User: Which surface of the target, a glutaredoxin from Pseudomonadota, does this antibody Fv cover?

Target: MSADVAPRLTLYSRSYCHLCDEMIAGLRELQAANRFEFEIIDVDRDPAFEQLYGEKVPVLAYGGRELCHYFLDRAALTALLAEIR

Starting Fv: VH: QVQLVESGGGVVRPGRSLRLSCAASGFTFSDYLMNWVRQAPGKGLEWVAYISTGSVVSYYRDSVKGRFTISRDDSKNTLYLQMNSLRTEDTAVYYCARGQPGDYDDIPREYKIDVWGLGTTVTVSS VL: DIVMTQSPLSLSVTPGEPASISCRSSQSLLRSNGNNRLDWYLQKPGHSPQLLIYLASNRFSGVPDRFSGSGSGTEYTLKISRVEAEDVGVYYCMQSYRLPLTFGQGTKLEIK

This is the structural model for those sequences.
Amino acid sequence: MSADVAPRLTLYSRSYCHLCDEMIAGLRELQAANRFEFEIIDVDRDPAFEQLYGEKVPVLAYGGRELCHYFLDRAALTALLAEIR
Amino acid sequence: QVQLVESGGGVVRPGRSLRLSCAASGFTFSDYLMNWVRQAPGKGLEWVAYISTGSVVSYYRDSVKGRFTISRDDSKNTLYLQMNSLRTEDTAVYYCARGQPGDYDDIPREYKIDVWGLGTTVTVSS
Amino acid sequence: DIVMTQSPLSLSVTPGEPASISCRSSQSLLRSNGNNRLDWYLQKPGHSPQLLIYLASNRFSGVPDRFSGSGSGTEYTLKISRVEAEDVGVYYCMQSYRLPLTFGQGTKLEIK
Repeated sequence: MSADVAPRLTLYSRSYCHLCDEMIAGLRELQAANRFEFEIIDVDRDPAFEQLYGEKVPVLAYGGRELCHYFLDRAALTALLAEIR
Repeated sequence: QVQLVESGGGVVRPGRSLRLSCAASGFTFSDYLMNWVRQAPGKGLEWVAYISTGSVVSYYRDSVKGRFTISRDDSKNTLYLQMNSLRTEDTAVYYCARGQPGDYDDIPREYKIDVWGLGTTVTVSS
Repeated sequence: DIVMTQSPLSLSVTPGEPASISCRSSQSLLRSNGNNRLDWYLQKPGHSPQLLIYLASNRFSGVPDRFSGSGSGTEYTLKISRVEAEDVGVYYCMQSYRLPLTFGQGTKLEIK
């Protein structure tokens, strides 16, 4: 597979969530120096996601693997990005 | 005393723009999520948009997405709604509404829209 | 979108008698933490809405104890044990389970 496409992470999140907003802000800061994208999934739009993640949001994942939850782990993200190059 | 006062409503033709303002007082504005909710003449309530603390995220109802922009200036304790490409179905009283987030360590348990402004009337007609 | 349906849409009540308003949602509003994301508002004639009940059953500060909320899942009820003249207006339920936030059609309460 080509490395031309930026890695795309998944952020399980919800509205009215301070920790979720802080993780979003942190990810945007890291995008300034790191090549990746992320999509935001509102867990409250899918009952299965609400059951799985509702007590854990925000949850940052890549390829089905959880990287961190509640607080952004910048070192873990940076290590992941280096690994998948 | 907690107070929200909207302004900027008026009568405009379809396709024109208006900017609504909501002046907040009596509380720490930057700590609260803020909403716009509208009510067409003789109709019920319809949520329009909200903006998070720190302006990190904004959400819109589908019928206004791409035309309306919610914003806030925490240094002026003011919420805004920029309304472009107005349509007759946008005619309503527009309310500014304060949304209380839950505790920092707990995903919102007690979130509620607890304070509403006085409203400002927008009329879009040809 | 989650559709909120209220009944009745209009209600005439003799002062001092009870009133009951129902709200049904098109899907469950119960989250995994046990909270039912359903709120009740009153809009008195000529005024903006005011919060009465949040999370199905909690009275907001300053709301008289003659107002009570109950229900879970898809069905919710607002009760007024003894209606007073100041209770006149339009009552709305609103879901805050997910965006877009959506309201019921409203129930107009009048005094006979």

Reply: The heavy chain covers the target's Ser15–Tyr16 loop and the helix from His18 to Arg28. The light chain meets target Arg14, Ser15, Asp44, Arg45, Glu50 and Glu55. Numbering is sequential along each chain, not by an antibody scheme. Every structure, gain and loss described here is a computed estimate, not a measurement.

User: The first trial makes heavy Gly99Ser, Tyr104Glu and Tyr111Arg. The glycine has no steady contact, while the tyrosines rest against target His18 and Tyr16, respectively. What happens?

Reply: Predicted binding is far weaker, and no reliable pose emerges. Losing two aromatic contacts may be responsible. The starting design remains the baseline.

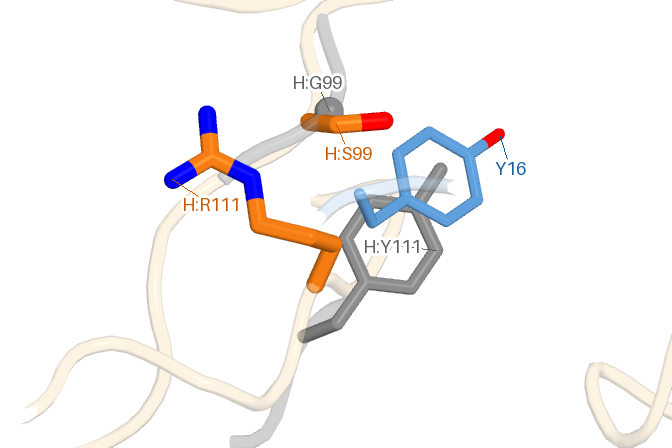
Heavy Tyr111Arg and Gly99Ser are overlaid on the earlier pose near target Tyr16, with old side chains gray, new ones orange and target residues blue. Only one of the repeated predictions is pictured each time, with dashes for its possible hydrogen bonds; the text follows the consensus of the predictions, so the two can differ.

User: What about heavy Tyr111Arg with light Arg98Lys, whose arginine lies against target Asp44 and Arg45?

Reply: By the model, this is far less likely to bind. Its placement is uncertain, though lost ring packing on target Tyr16 is a plausible cause.

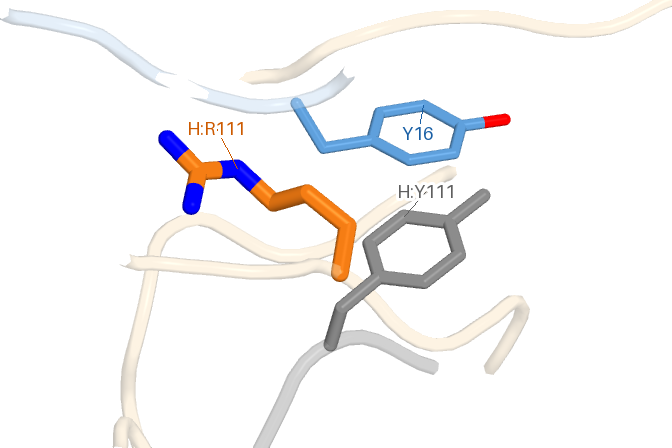
Heavy Tyr111Arg is overlaid on the earlier pose beside target Tyr16.

User: Next are light Arg31Lys and Ser32Leu. The arginine forms a salt bridge with target Asp44 and touches the like-charged Arg14; the serine hydrogen-bonds to target Glu50.

Reply: Predicted binding becomes much weaker, without a dependable structure. Lysine has less reach and leucine lacks a hydroxyl, so both polar links could suffer.

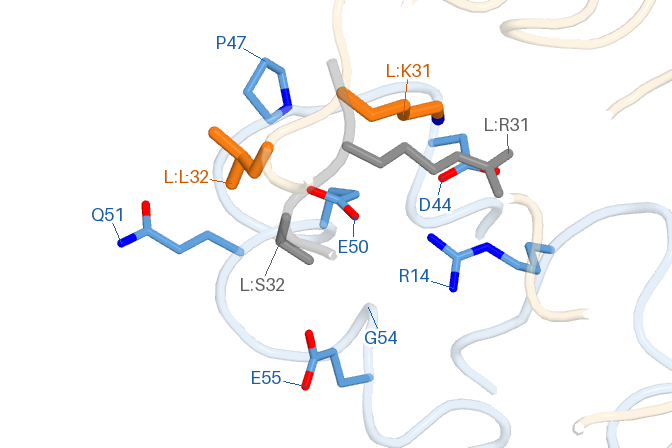
Light Arg31Lys and Ser32Leu appear near target Arg14, Asp44 and Glu50.

User: And heavy Gly102Ile with light Asn35Lys? Neither original residue consistently touches the target.

Reply: Predicted binding is stronger, and both replacements enter the baseline. Neither new residue makes a steady contact, although heavy Val57 now meets target Ile24. Isoleucine might restrict the loop's flexibility, but direct contacts do not explain the gain.

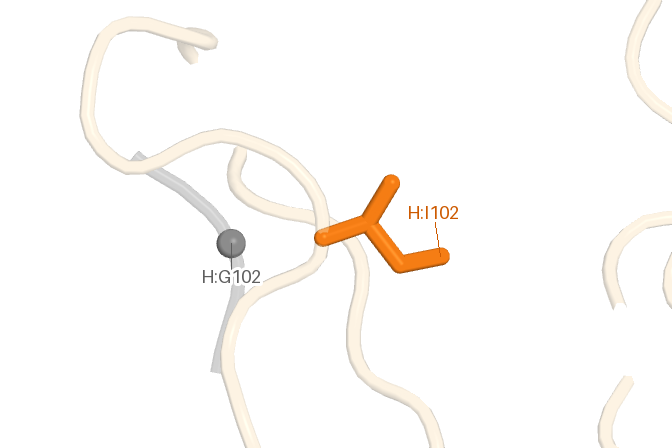
Heavy Gly102Ile is shown with the old binder overlaid on the new pose and no target residue nearby.

User: From there, what do heavy Ile102Val, light Lys35Asn and light Arg37Leu do? None of these positions has a steady contact.

Reply: The variant is less likely to bind, by the model. The new residues also stay clear of the target. Heavy Tyr111 gains target Cys17 and His18, but heavy Asn35 loses its hydrogen bond to target Tyr16, and some packing on Ser15 and Asp21 disappears. The effect seems indirect.

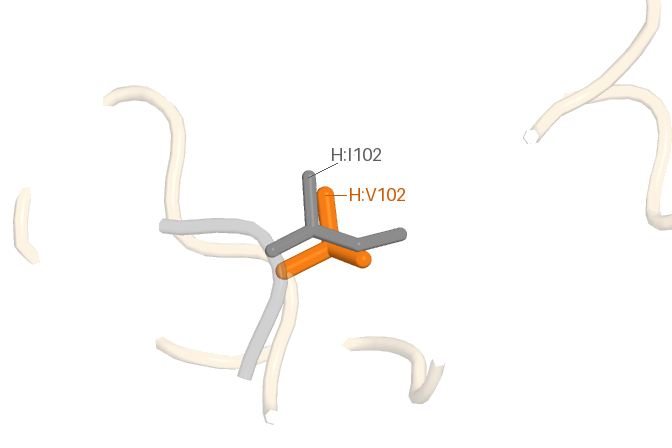
Heavy Ile102Val is shown away from the target, with the old binder overlaid on the new pose.

User: Suppose this baseline receives heavy Tyr111Arg and light Arg98Lys. The tyrosine still touches target Tyr16, and the arginine Asp44 and Arg45.

Reply: Again, predicted binding is far weaker. Heavy Arg111 touches target Tyr16 and hydrogen-bonds to His18, while light Lys98 only grazes target Ser15. Heavy Asn35 and Tyr50 both lose their hydrogen bonds to target Tyr16, which the new contacts apparently cannot offset.

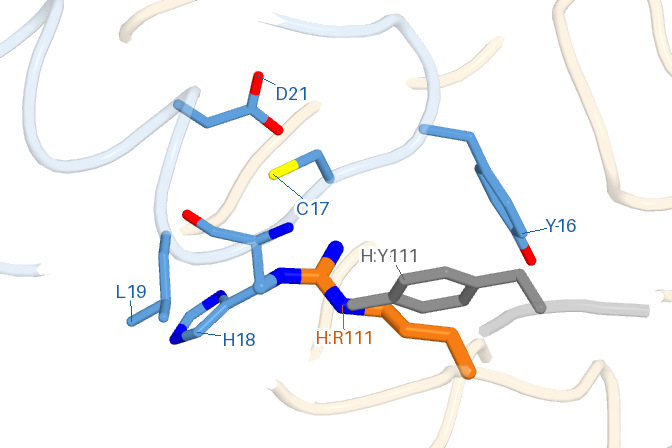
Heavy Tyr111Arg appears among target Tyr16, Cys17, His18, Leu19 and Asp21.

User: How about heavy Pro108Phe, heavy Arg109Leu and light Arg98Gln? In that order, the originals contact target Glu55 and Val57, brush Tyr16 and His18, and lie against Asp44 and Arg45.

Reply: The model makes binding far less likely and settles on no clear pose. Replacing proline with a bulky ring might reshape the heavy loop, but the three effects cannot be separated.

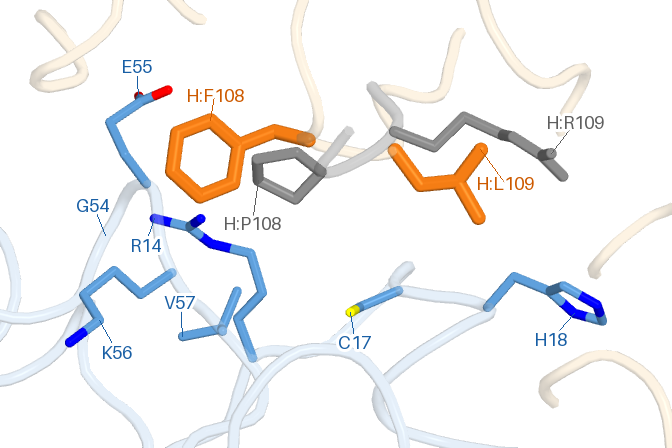
Heavy Pro108Phe and Arg109Leu are overlaid on the earlier pose near target His18, Glu55 and Val57.

User: Heavy Asn35 hydrogen-bonds to target Tyr16. Heavy Val56 touches target Asp21, Ile24 and Ala25, with a backbone hydrogen bond to Arg28. What follows from heavy Asn35Gly and Val56Leu?

Reply: Weaker predicted binding. Glycine loses the Tyr16 bond, and leucine shifts to target Glu22 and Ala25 without the Arg28 bond. Either loss could matter, despite new contacts from heavy Val57 and Tyr59.

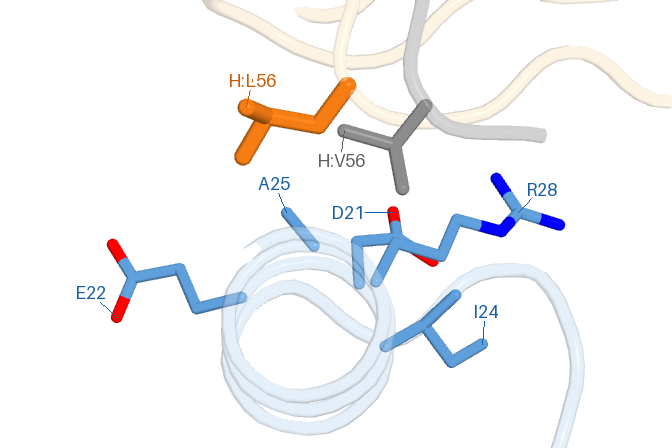
Heavy Val56Leu faces target Asp21, Glu22, Ile24, Ala25 and Arg28.

User: Consider heavy Ile113Trp and light Leu99Ser. The isoleucine grazes target Tyr16; the leucine sits against target Ser15, its backbone hydrogen-bonded to Arg45.

Reply: Predicted binding comes out weaker. Tryptophan contacts and hydrogen-bonds to target Tyr16, but serine scarcely reaches Ser15 and loses the Arg45 bond. The loss of leucine may outweigh the added contact, or tryptophan may crowd its neighbors.

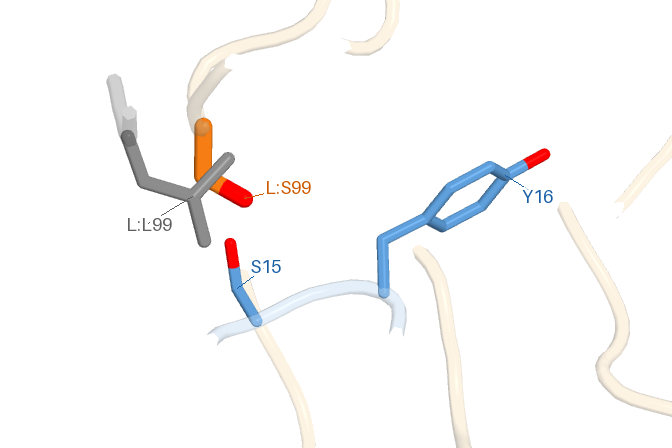
Light Leu99Ser is shown beside target Ser15 and Tyr16.

User: What of light Ser32Leu and Arg98Tyr, where serine hydrogen-bonds to target Glu50 and arginine touches Asp44 and Arg45?

Reply: This design is less likely to bind, by the model. Tyrosine keeps both contacts and removes a positive charge beside target Arg45. Leucine touches Glu50 without hydrogen bonds, and light Arg31 loses contact with that glutamate. The losses around Glu50 are the likelier cause.

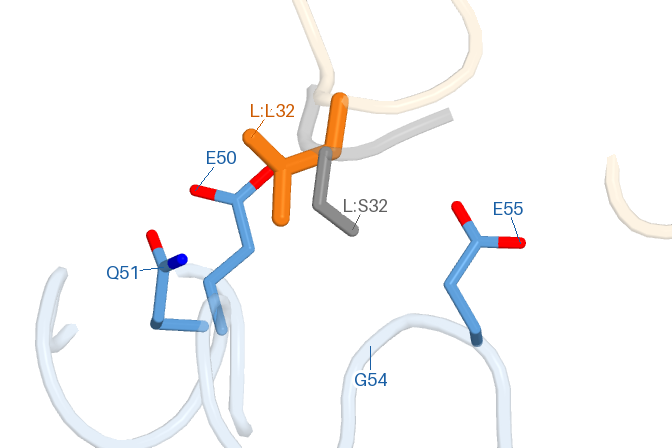
Light Ser32Leu appears with target Glu50, Gln51, Gly54 and Glu55.

User: And heavy Val57Pro with light Leu99Met? The valine touches target Ile24, and the leucine has its Ser15 and Arg45 contacts.

Reply: The pair gives weaker predicted binding. Proline meets target Asp21, and methionine covers Ser15 and Tyr16. Hydrogen bonds form elsewhere, but the binder's backbone bonds to target Arg28 and Arg45 vanish, which may explain the decline.

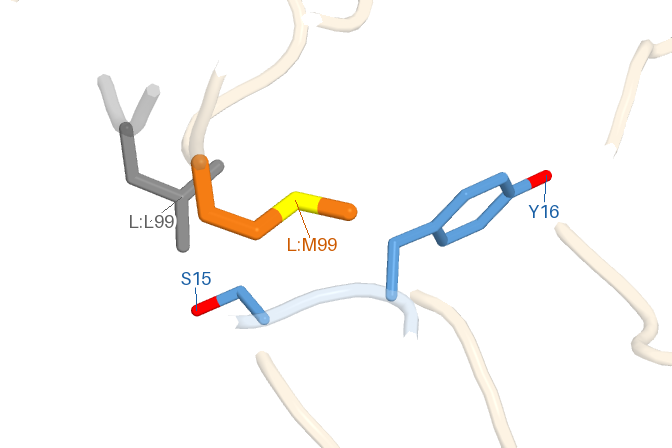
Light Leu99Met sits beside target Ser15 and Tyr16.

User: Another trial combines heavy Pro101Ser, light Pro100Thr and light Leu101Ile. The heavy proline has no steady contact, the light proline brushes target Arg45, and the leucine touches target Tyr16.

Reply: By the model, this is more likely to bind, so it becomes the baseline. Isoleucine stays against target Tyr16, while serine and threonine make no lasting contact. Heavy Trp47 gains a hydrogen bond to Tyr16, although heavy Val57 leaves target Ile24 and light Arg98 stops packing against target Arg45. A better fit around Tyr16 is plausible, with no single replacement earning the credit.

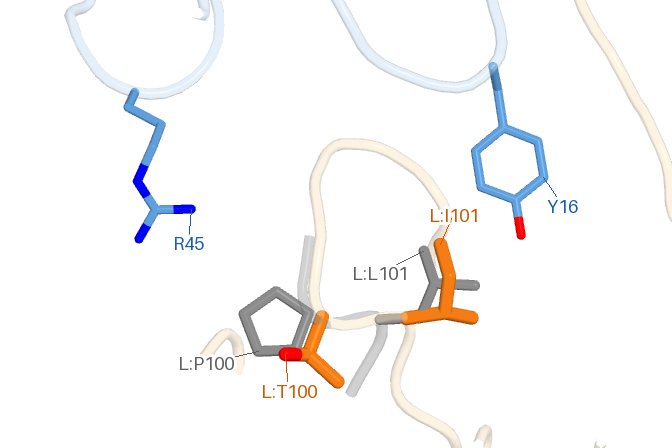
Light Leu101Ile and Pro100Thr appear with target Tyr16 and Arg45.

User: What about heavy Asn35Leu, heavy Arg109Leu and light Asn33Ile? The heavy asparagine hydrogen-bonds to target Tyr16, and the arginine now has no steady contact. The light asparagine touches target Glu55 and makes a backbone hydrogen bond to it.

Reply: Predicted binding is far weaker, with no trustworthy pose. Leucine cannot supply asparagine's bond to Tyr16, which is one possible cause.

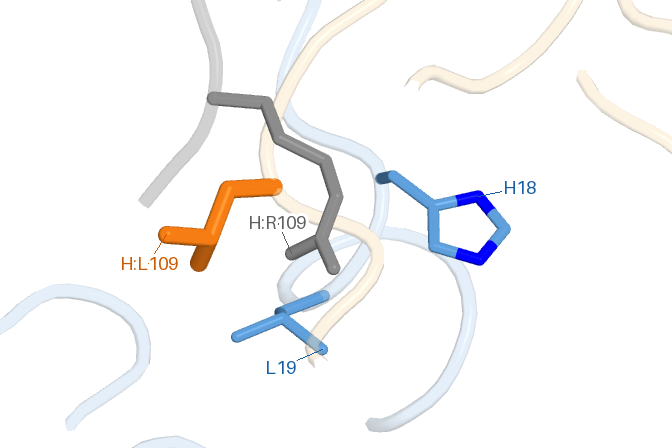
Heavy Arg109Leu is shown near target His18 and Leu19.

User: Then heavy Val56Phe and light Ser32Asn? The valine lies along the target helix from Asp21 to Arg28; the serine hydrogen-bonds to the side chain and backbone of target Glu50.

Reply: Binding is far less likely in the model, and the arrangement is unresolved. Both side chains grow, so either might overfill a close-fitting site.

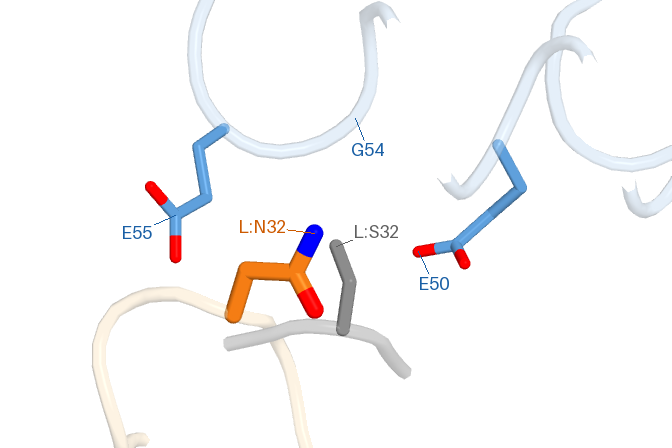
Light Ser32Asn appears near target Glu50, Gly54 and Glu55.

User: How do heavy Arg109Leu, light Asn33Lys and light Leu99Glu fare? The arginine lacks steady contacts, the asparagine meets target Glu55, and the leucine meets target Ser15, Tyr16 and Arg45.

Reply: They give much weaker predicted binding and no reliable structure. Burying glutamate's charge where leucine packs could be costly, though the other replacements may contribute.

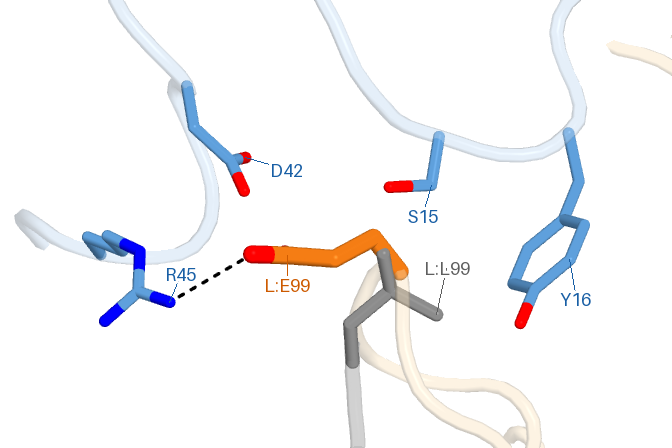
Light Leu99Glu is shown with target Ser15, Tyr16, Asp42 and Arg45.

User: And heavy Val56Ile with light Thr100Pro? The valine touches target Asp21, Ile24 and Ala25 and bonds through its backbone to Arg28; the threonine has no steady contact.

Reply: Predicted binding is stronger, and both are kept. Isoleucine preserves valine's contacts and adds target Glu22, while the restored proline brushes Arg45. Isoleucine branches next to the backbone like valine, so it may extend the fit where leucine and phenylalanine disturb it. Proline's share is unknown.

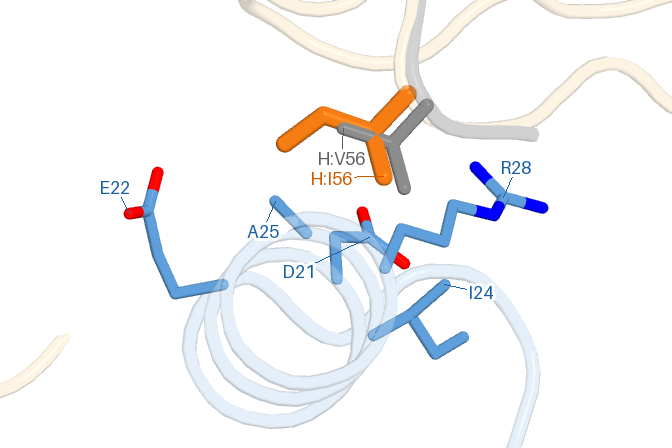
Heavy Val56Ile faces target Asp21, Glu22, Ile24, Ala25 and Arg28.

User: Which design is best overall?

Reply: The one carrying heavy Val56Ile, Pro101Ser and Gly102Ile with light Asn35Lys and Leu101Ile. Its predicted binding is far stronger than the starting design's, and its interface is modelled with confidence.

Final Fv: VH: QVQLVESGGGVVRPGRSLRLSCAASGFTFSDYLMNWVRQAPGKGLEWVAYISTGSIVSYYRDSVKGRFTISRDDSKNTLYLQMNSLRTEDTAVYYCARGQSIDYDDIPREYKIDVWGLGTTVTVSS VL: DIVMTQSPLSLSVTPGEPASISCRSSQSLLRSNGKNRLDWYLQKPGHSPQLLIYLASNRFSGVPDRFSGSGSGTEYTLKISRVEAEDVGVYYCMQSYRLPITFGQGTKLEIK

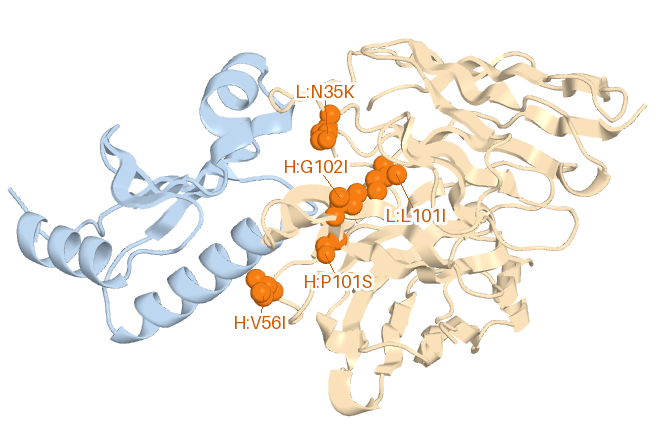
The whole final complex shows the target in pale blue, the binder in pale orange and side chains that differ from the start as orange spheres.

User: What does this target want from a binder?

Reply: The predictions favor surrounding target Tyr16 with aromatic and aliphatic side chains: heavy Leu33, Tyr50 and Tyr111, and light Leu99 and Ile101. Heavy Asn35, Trp47 and Tyr50 supply its hydrogen bonds.

Along the target helix, they favor a compact, branched hydrophobic residue at heavy 56 that keeps the backbone bond to Arg28. The acidic patch suits polar partners, with light Arg31 on target Asp44, the small light Ser32 on Glu50, and light Asn33 on Glu55. Light Tyr97 and Arg98 add packing against Asp44.

They disfavor charge at heavy 111 or light 99, larger residues at light 32, and giving up the bonds to target Tyr16, Arg28 or Arg45 for contacts elsewhere. Because every trial combines replacements, these preferences for individual positions remain inferences.